# Designing a minibinder against a YqaJ domain protein

The target is a YqaJ viral recombinase domain-containing protein from Haemaphysalis longicornis, and the sequence used may be one domain of it.

Target sequence: MHGLLEIKCPYSQKGKSVSQIAEPFYMVKDHQGIFKLDRSHDYYFQVLGQMALAGLSWTDFAVFSDQFMIVERIRFCEQDWAVERPKLDNFFFSVLLPYLAKKCDKRGNAEFASQEKHTLCCKFTLQAQRCQIGT

Starting binder, 64 residues: MTREEIREAIEEIEELMDDIKDLIDELKNDDDIDPAEKANNLRLLRITYGMFEVIVEMLKQELQ

Predicted starting complex, target first:
């Protein structure tokens, strides 16, 4: 059984103890005073998507600095992913694939570029499904 | 997948990740796009980049 590990080394907090952490920061105290990754921060959605692709149920999000280390085990939230996934799917097909087609056209082969993008899309889908099944 | 197919997939995905980095840089420097749309696109690109990093990491583990 495996989870993911994500390590951040924020230079902005160098030399500070945990009590001296400067705000704003992506680690925020909950109502019990425990540091948690801010669920509105881009880092949360990054690890959420990583867990979904890997088919894993948790990520240890570690913040490491010279004077402190904070680790939160972030569990995969299906509700949050159900909201985020349609945005990523739409973005992928509406923005990213057209951009990649233009990059392949600059390399001088539009017909191969369209074939390559279809192949990459299929590979991406198969790898995501394989990883979810294999874990 | 054969080991050679895994290496090819890694190469292709890493090239895609480089293209995503280029797009991030282009968007960051684009002052004509609506700021809310720009921020949303950058957020989604960074999420997508991180997801491809996981795929590459998993493929590299299969080569061990």

The site is helical. It combines nonpolar target residues, including Leu53, Leu88, Phe91, Leu96 and Phe124, with charged ones such as Asp42, Glu84, Lys103 and Arg107. The binder meets it with two helices.

Every structure and binding effect here is computed, not measured. Each round alters the template, meaning the best design so far, and is compared with it.

## Round 1: L44I and M51Y

Are L44I and M51Y together predicted to compromise binding? Yes, severely, so the template stays.

In the template's second helix, Leu44 rests against target Leu88 and Phe91, and Met51 against target Gly49 and Leu53. The variant cannot be placed reliably on the target. A rigid tyrosine may crowd a space that suits flexible methionine, but neither substitution is tested alone.

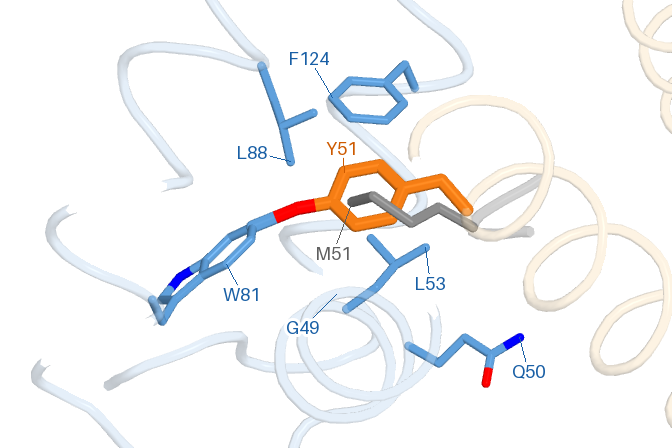
M51Y near target Gly49, Leu53 and Trp81, with the old side chain gray, the new one orange and target residues blue. Only one of the repeated predictions is pictured each time, with dashes for its possible hydrogen bonds; the discussion ignores those that don't recur across predictions.

## Round 2: E26A

Does the E26A variant gain or lose predicted affinity? Neither; affinity is roughly conserved, and the template is unchanged.

Glu26, on the first helix, leans on target Tyr99 and hydrogen bonds to it. Alanine makes no lasting contact. The bond appears dispensable, though gains elsewhere, including a salt bridge from binder Arg46 to target Asp42, may offset its loss.

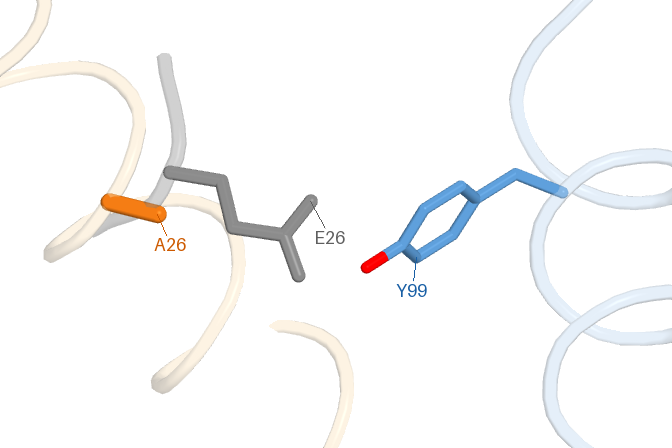
E26A beside target Tyr99.

## Round 3: L23T

Does L23T favor or disfavor binding in the model? It disfavors binding and is dropped.

Both side chains touch target Tyr99 from the first helix, but with threonine the binder shifts. Binder Glu12 and Asp22 lose their salt bridges to target Lys123 and Lys103, respectively. Short, branched threonine may support this helix less well than a longer side chain.

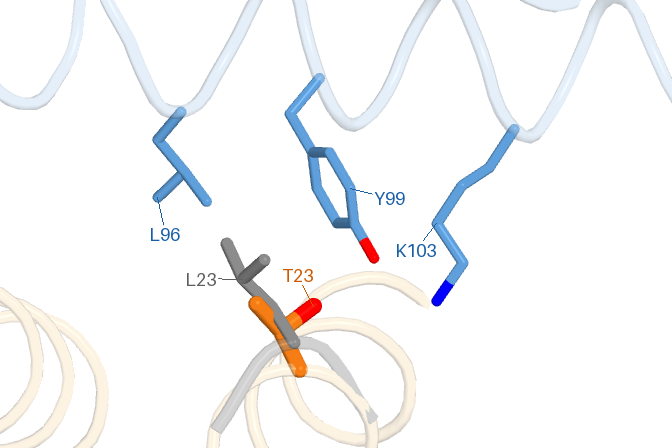
L23T with target Leu96, Tyr99 and Lys103.

## Round 4: I20K

Does I20K represent a predicted improvement? No; binding is about level, and the template stands.

Ile20, on the first helix, lies against target Leu96, whereas lysine finds no stable partner. A charged group offers little to a leucine, but binder Phe52 now reaches that target residue and may compensate.

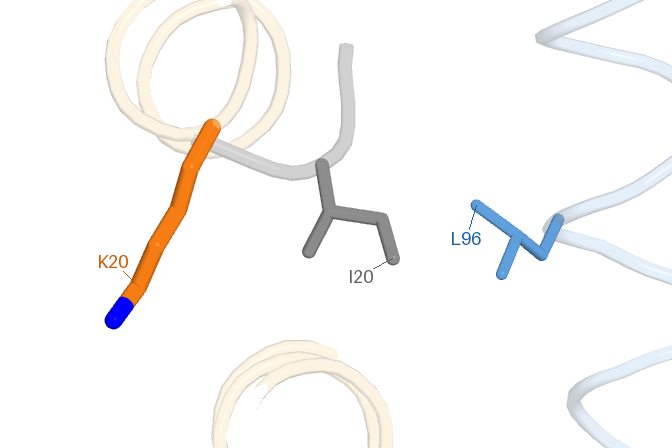
I20K beside target Leu96.

## Round 5: L23K and T48Y

Are L23K and T48Y expected to compromise binding? No, they strengthen it greatly, and this variant becomes the template.

Thr48, on the second helix, only grazes target Leu88, Phe91 and Leu96. Tyrosine nestles against these and target Phe92 and Phe124, and hydrogen bonds to the backbone of Leu88. Its ring suits the nonpolar pocket, while its hydroxyl provides a polar tip.

Binder Lys23 keeps leucine's contact with target Tyr99. Binder Asp19 gains a backbone hydrogen bond with Tyr99 but loses its salt bridge to target Lys103, and binder Glu26 lets go of Tyr99. Filling the pocket is the likelier source of the gain, although the two substitutions arrive together.

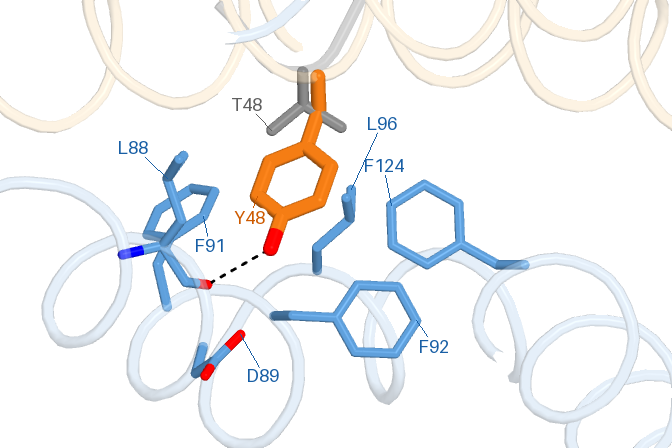
T48Y among target Leu88, Phe91, Phe92, Leu96 and Phe124.

## Round 6: E62K

Does E62K raise or lower the computed affinity? Neither to any clear degree, so it is not adopted.

Glu62, at the end of the second helix, just brushes target Arg130, and lysine makes no persistent contact. The position probably lies too far out for a charge reversal to matter.

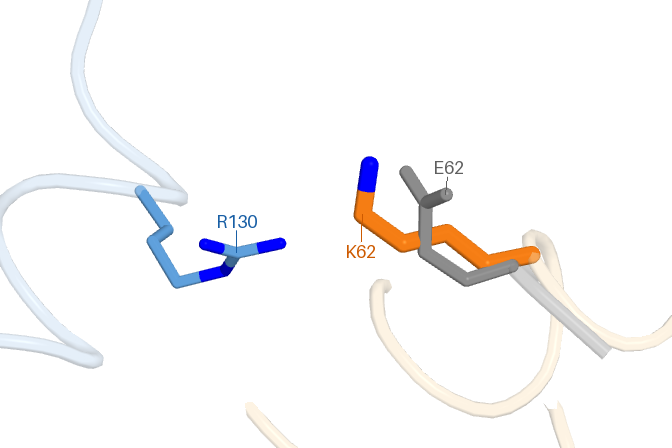
E62K near target Arg130.

## Round 7: F52I

Is F52I predicted to favor or disfavor binding? It disfavors binding, and the template keeps phenylalanine.

Phe52, on the second helix, sits against target Phe124, which isoleucine scarcely reaches. The smaller side chain is still hydrophobic, so the loss probably reflects reach or ring-to-ring contact.

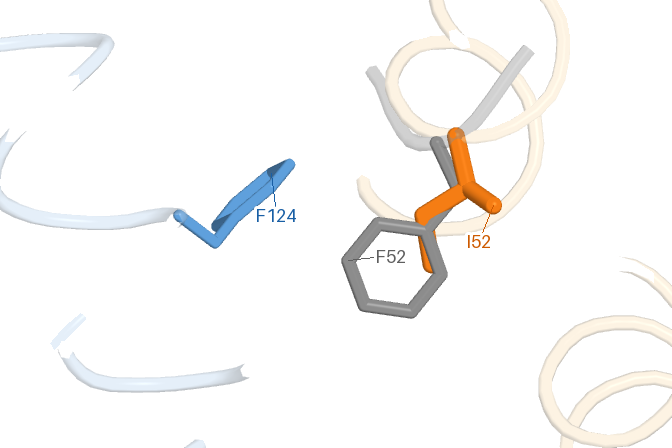
F52I beside target Phe124.

## Round 8: M58L

Is M58L an improvement in modelled binding? No; it is neither better nor worse, and Met58 stays.

In this template, Met58 on the second helix only skims target Ala54, Gln127 and Cys131. Leucine settles against Cys131, but that contact at the margin seems to add little.

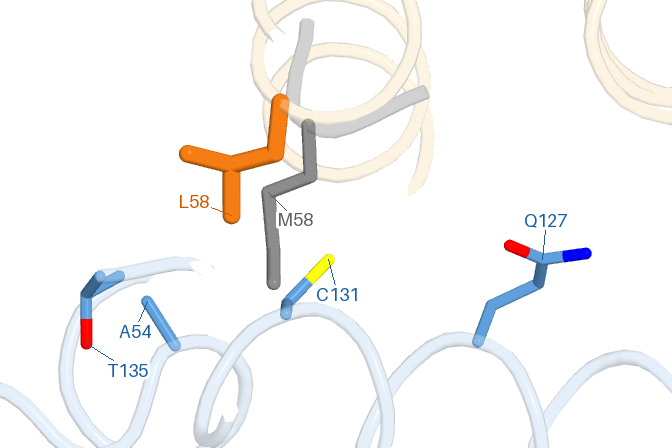
M58L with target Ala54, Gln127 and Cys131.

## Round 9: K23T and L45M

Do K23T and L45M compromise predicted binding? Yes, badly, and both are discarded.

On the second helix, Met45 keeps leucine's contact with target Phe91 and extends to Leu96 and Tyr99. Binder Thr23 still touches Tyr99, but binder Asp19 loses its backbone hydrogen bond there. The salt bridge to target Lys103 passes from binder Asp22 to Glu26.

Threonine also displaces the Asp22 bridge in round 3, making it a suspect, though methionine may share responsibility. Extra contacts alone do not ensure a better prediction.

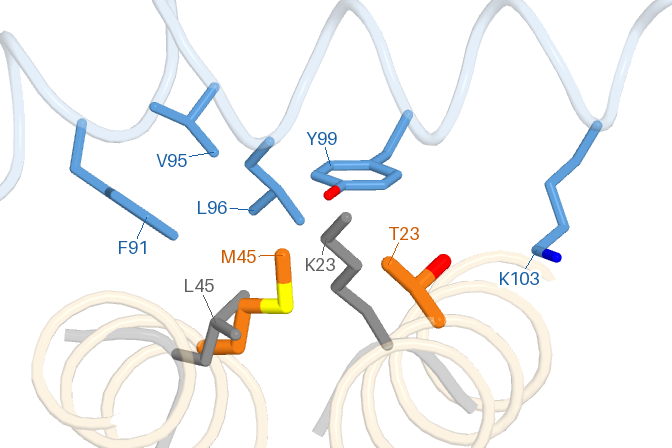
L45M and K23T with target Phe91, Leu96, Tyr99 and Lys103.

## Round 10: Y48R

Is the Y48R variant expected to gain or lose affinity? It loses a great deal, so the template is retained.

Binder Tyr48 fills the pocket around target Phe91, Phe92 and Leu96 and bonds to the backbone of Leu88. With arginine, no dependable binding arrangement emerges. Arginine can donate hydrogen bonds, but burying its charge among nonpolar side chains is probably costly.

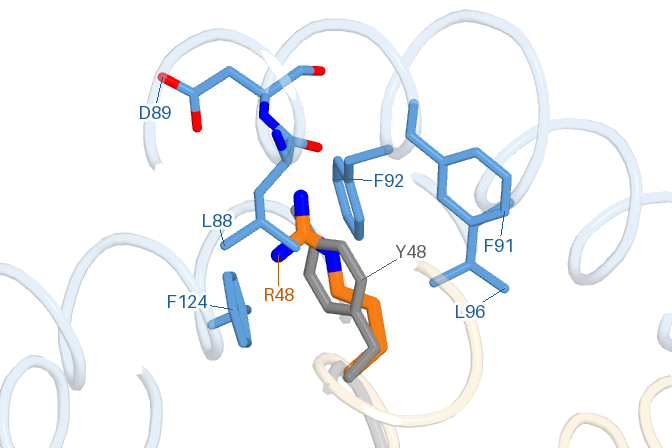
Y48R laid onto the template's pose, among target Leu88, Phe91, Phe92, Leu96 and Phe124.

## Round 11: L16A and Y48H

Do L16A and Y48H favor or disfavor computed binding? They do neither, and the template remains.

Binder His48 reproduces tyrosine's pocket contacts, including the hydrogen bond to the target Leu88 backbone. On the first helix, Ala16 keeps leucine's contact with target Leu100 but loses Leu120. Binder Asn41 and Leu44 also release target Phe91 and Leu88, respectively. In this pairing, a smaller ring able to donate a hydrogen bond appears sufficient.

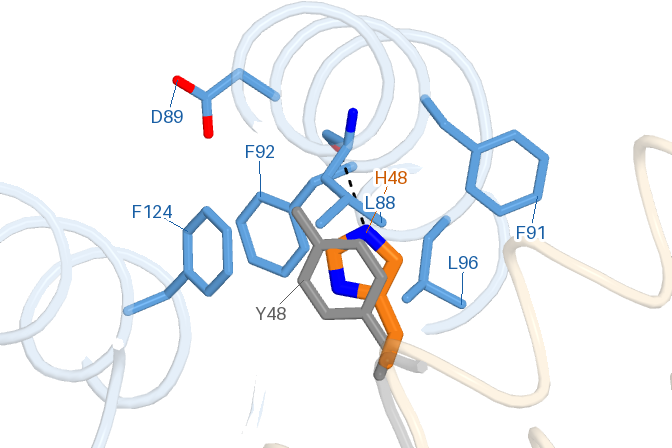
Y48H among target Leu88, Phe91, Phe92, Leu96 and Phe124.

## Round 12: Y48M

Does Y48M improve the predicted binding? No, it is a large regression and is set aside.

Binder Met48 still touches target Phe91, Phe92, Leu96 and Phe124, but loses both the contact with Leu88 and the bond to its backbone. Binder Asp19 also trades its backbone hydrogen bond with target Tyr99 for a salt bridge to Lys103.

Hydrophobic bulk alone seems inadequate. Tyrosine and histidine share a ring and a hydrogen bond donor, and these variants do not separate the two features.

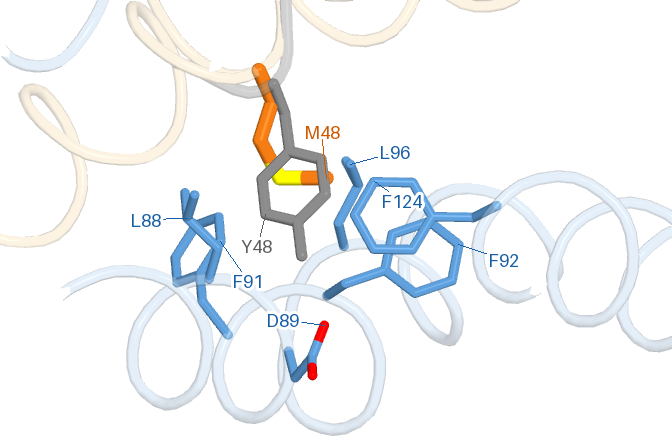
Y48M among target Leu88, Phe91, Phe92, Leu96 and Phe124.

## Round 13: R43H and L44I

Do R43H and L44I compromise binding in the model? Yes, binding weakens, and neither is kept.

Arg43, on the second helix, touches target Asp42 and forms a salt bridge with Glu84, despite the nearby positive charge of target Lys87. Histidine hydrogen bonds to both acids and touches target Phe45, while binder Arg46 gains a bridge to Asp42. Binder Ile44 retains leucine's contacts with target Leu88 and Phe91.

Losing the Glu84 bridge may hurt, but so may isoleucine's branching, which also features in round 1.

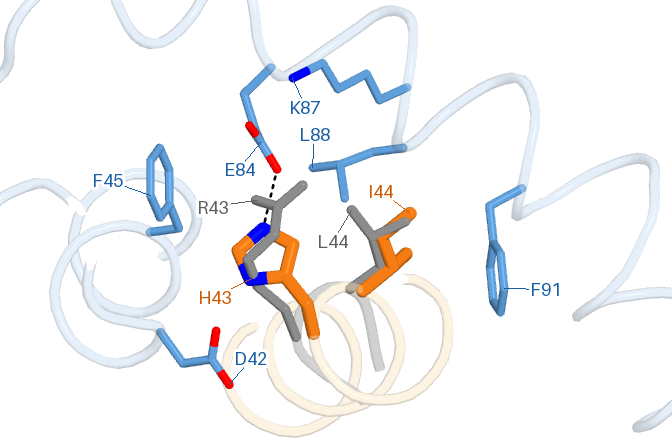
R43H and L44I with target Asp42, Glu84, Leu88 and Phe91.

## Round 14: E12W

Does E12W gain or lose modelled affinity? Neither; affinity holds, and the template is unchanged.

Glu12, on the first helix, forms a salt bridge with target Lys123. Tryptophan gives this up and only glances off target Glu116 and Leu120. The bridge seems expendable, and the large ring finds no pocket to fill.

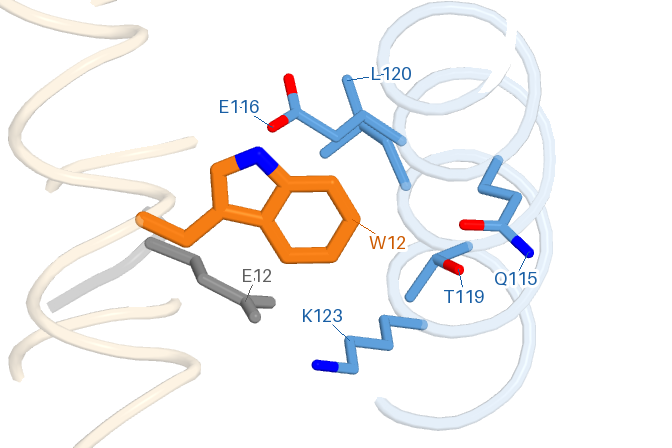
E12W near target Glu116, Leu120 and Lys123.

## Round 15: I55M

Is I55M expected to favor or disfavor binding? It favors binding, and the variant becomes the template.

Ile55, on the second helix, contacts target Leu53 and Gln127. Methionine keeps Leu53 and exchanges the polar Gln127 for Phe124. Its longer, flexible side chain plausibly fits better against this aromatic residue, which binder Tyr48 also touches.

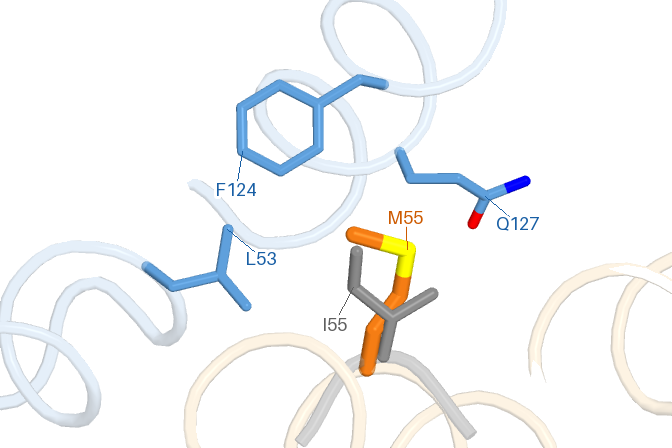
I55M with target Leu53, Phe124 and Gln127.

## Round 16: G50A

Does G50A represent an improvement in computed binding? No; binding is much the same, so glycine stays.

Gly50, on the second helix, makes a backbone hydrogen bond with target Gln50. Alanine preserves it and adds contacts with target Gln46 and Gln50. A methyl group fits, but seems to gain little against these polar side chains.

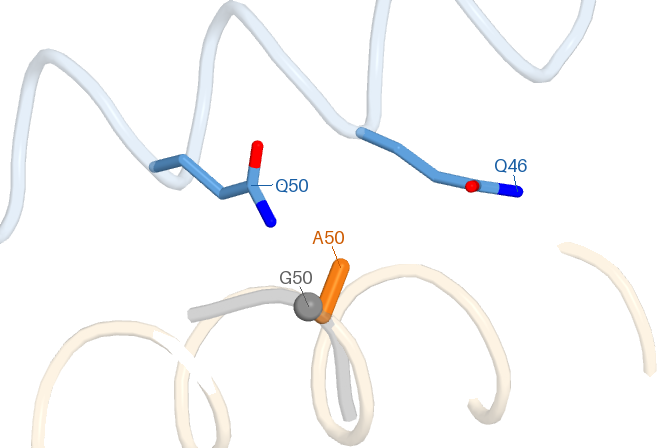
G50A beside target Gln46 and Gln50.

## Round 17: E15Q

Is E15Q predicted to compromise binding? No, binding is intact but no better, and the template stands.

Glu15, on the first helix, makes only marginal contact with target Arg107, while neutral glutamine lies against it. Binder Met51 gains contact with target Phe124, and binder Glu12 comes near the like-charged target Glu116. A negative charge at position 15 appears unnecessary.

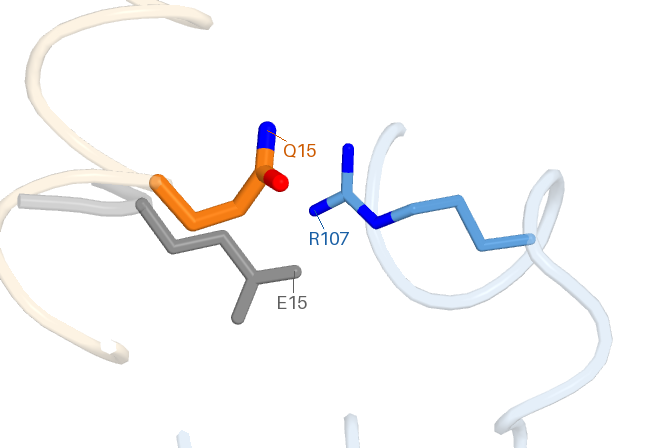
E15Q beside target Arg107.

## The resulting design

The best design comes from round 15 and carries L23K, T48Y and I55M. Its interface is modelled with confidence, and it is predicted to bind far better than the starting design.

Final sequence: MTREEIREAIEEIEELMDDIKDKIDELKNDDDIDPAEKANNLRLLRIYYGMFEVMVEMLKQELQ

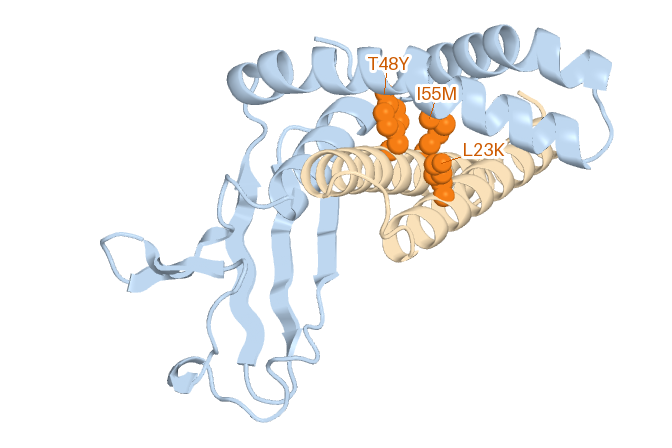
The whole final complex, with the target pale blue, the binder pale orange and side chains that differ from the start as orange spheres.

## What this target wants from a binder

The predictions favor a nonpolar core on the binder's second helix. Position 48 does best with a ring that fills the target's Leu88, Phe91, Phe92, Leu96 and Phe124 pocket and hydrogen bonds to the Leu88 backbone. Tyrosine serves, as does histidine alongside L16A. Near target Phe124, phenylalanine at binder position 52 and methionine at 55 are both preferred to isoleucine.

Binder Leu44, Leu45, Ile47 and Met51 complete this core, with Arg43 bridging to target Glu84, although none is tested alone. On the first helix, the predictions favor a longer side chain at position 23, leucine or lysine, against target Tyr99. Binder Asp19 and Asp22 supply salt bridges to target Arg107 and Lys103, respectively.

The models argue against arginine or methionine at binder position 48 and threonine at 23, and suggest caution with the pairings that include L44I. The substitutions tried at binder positions 12, 15, 20, 26, 50, 58 and 62 make little predicted difference.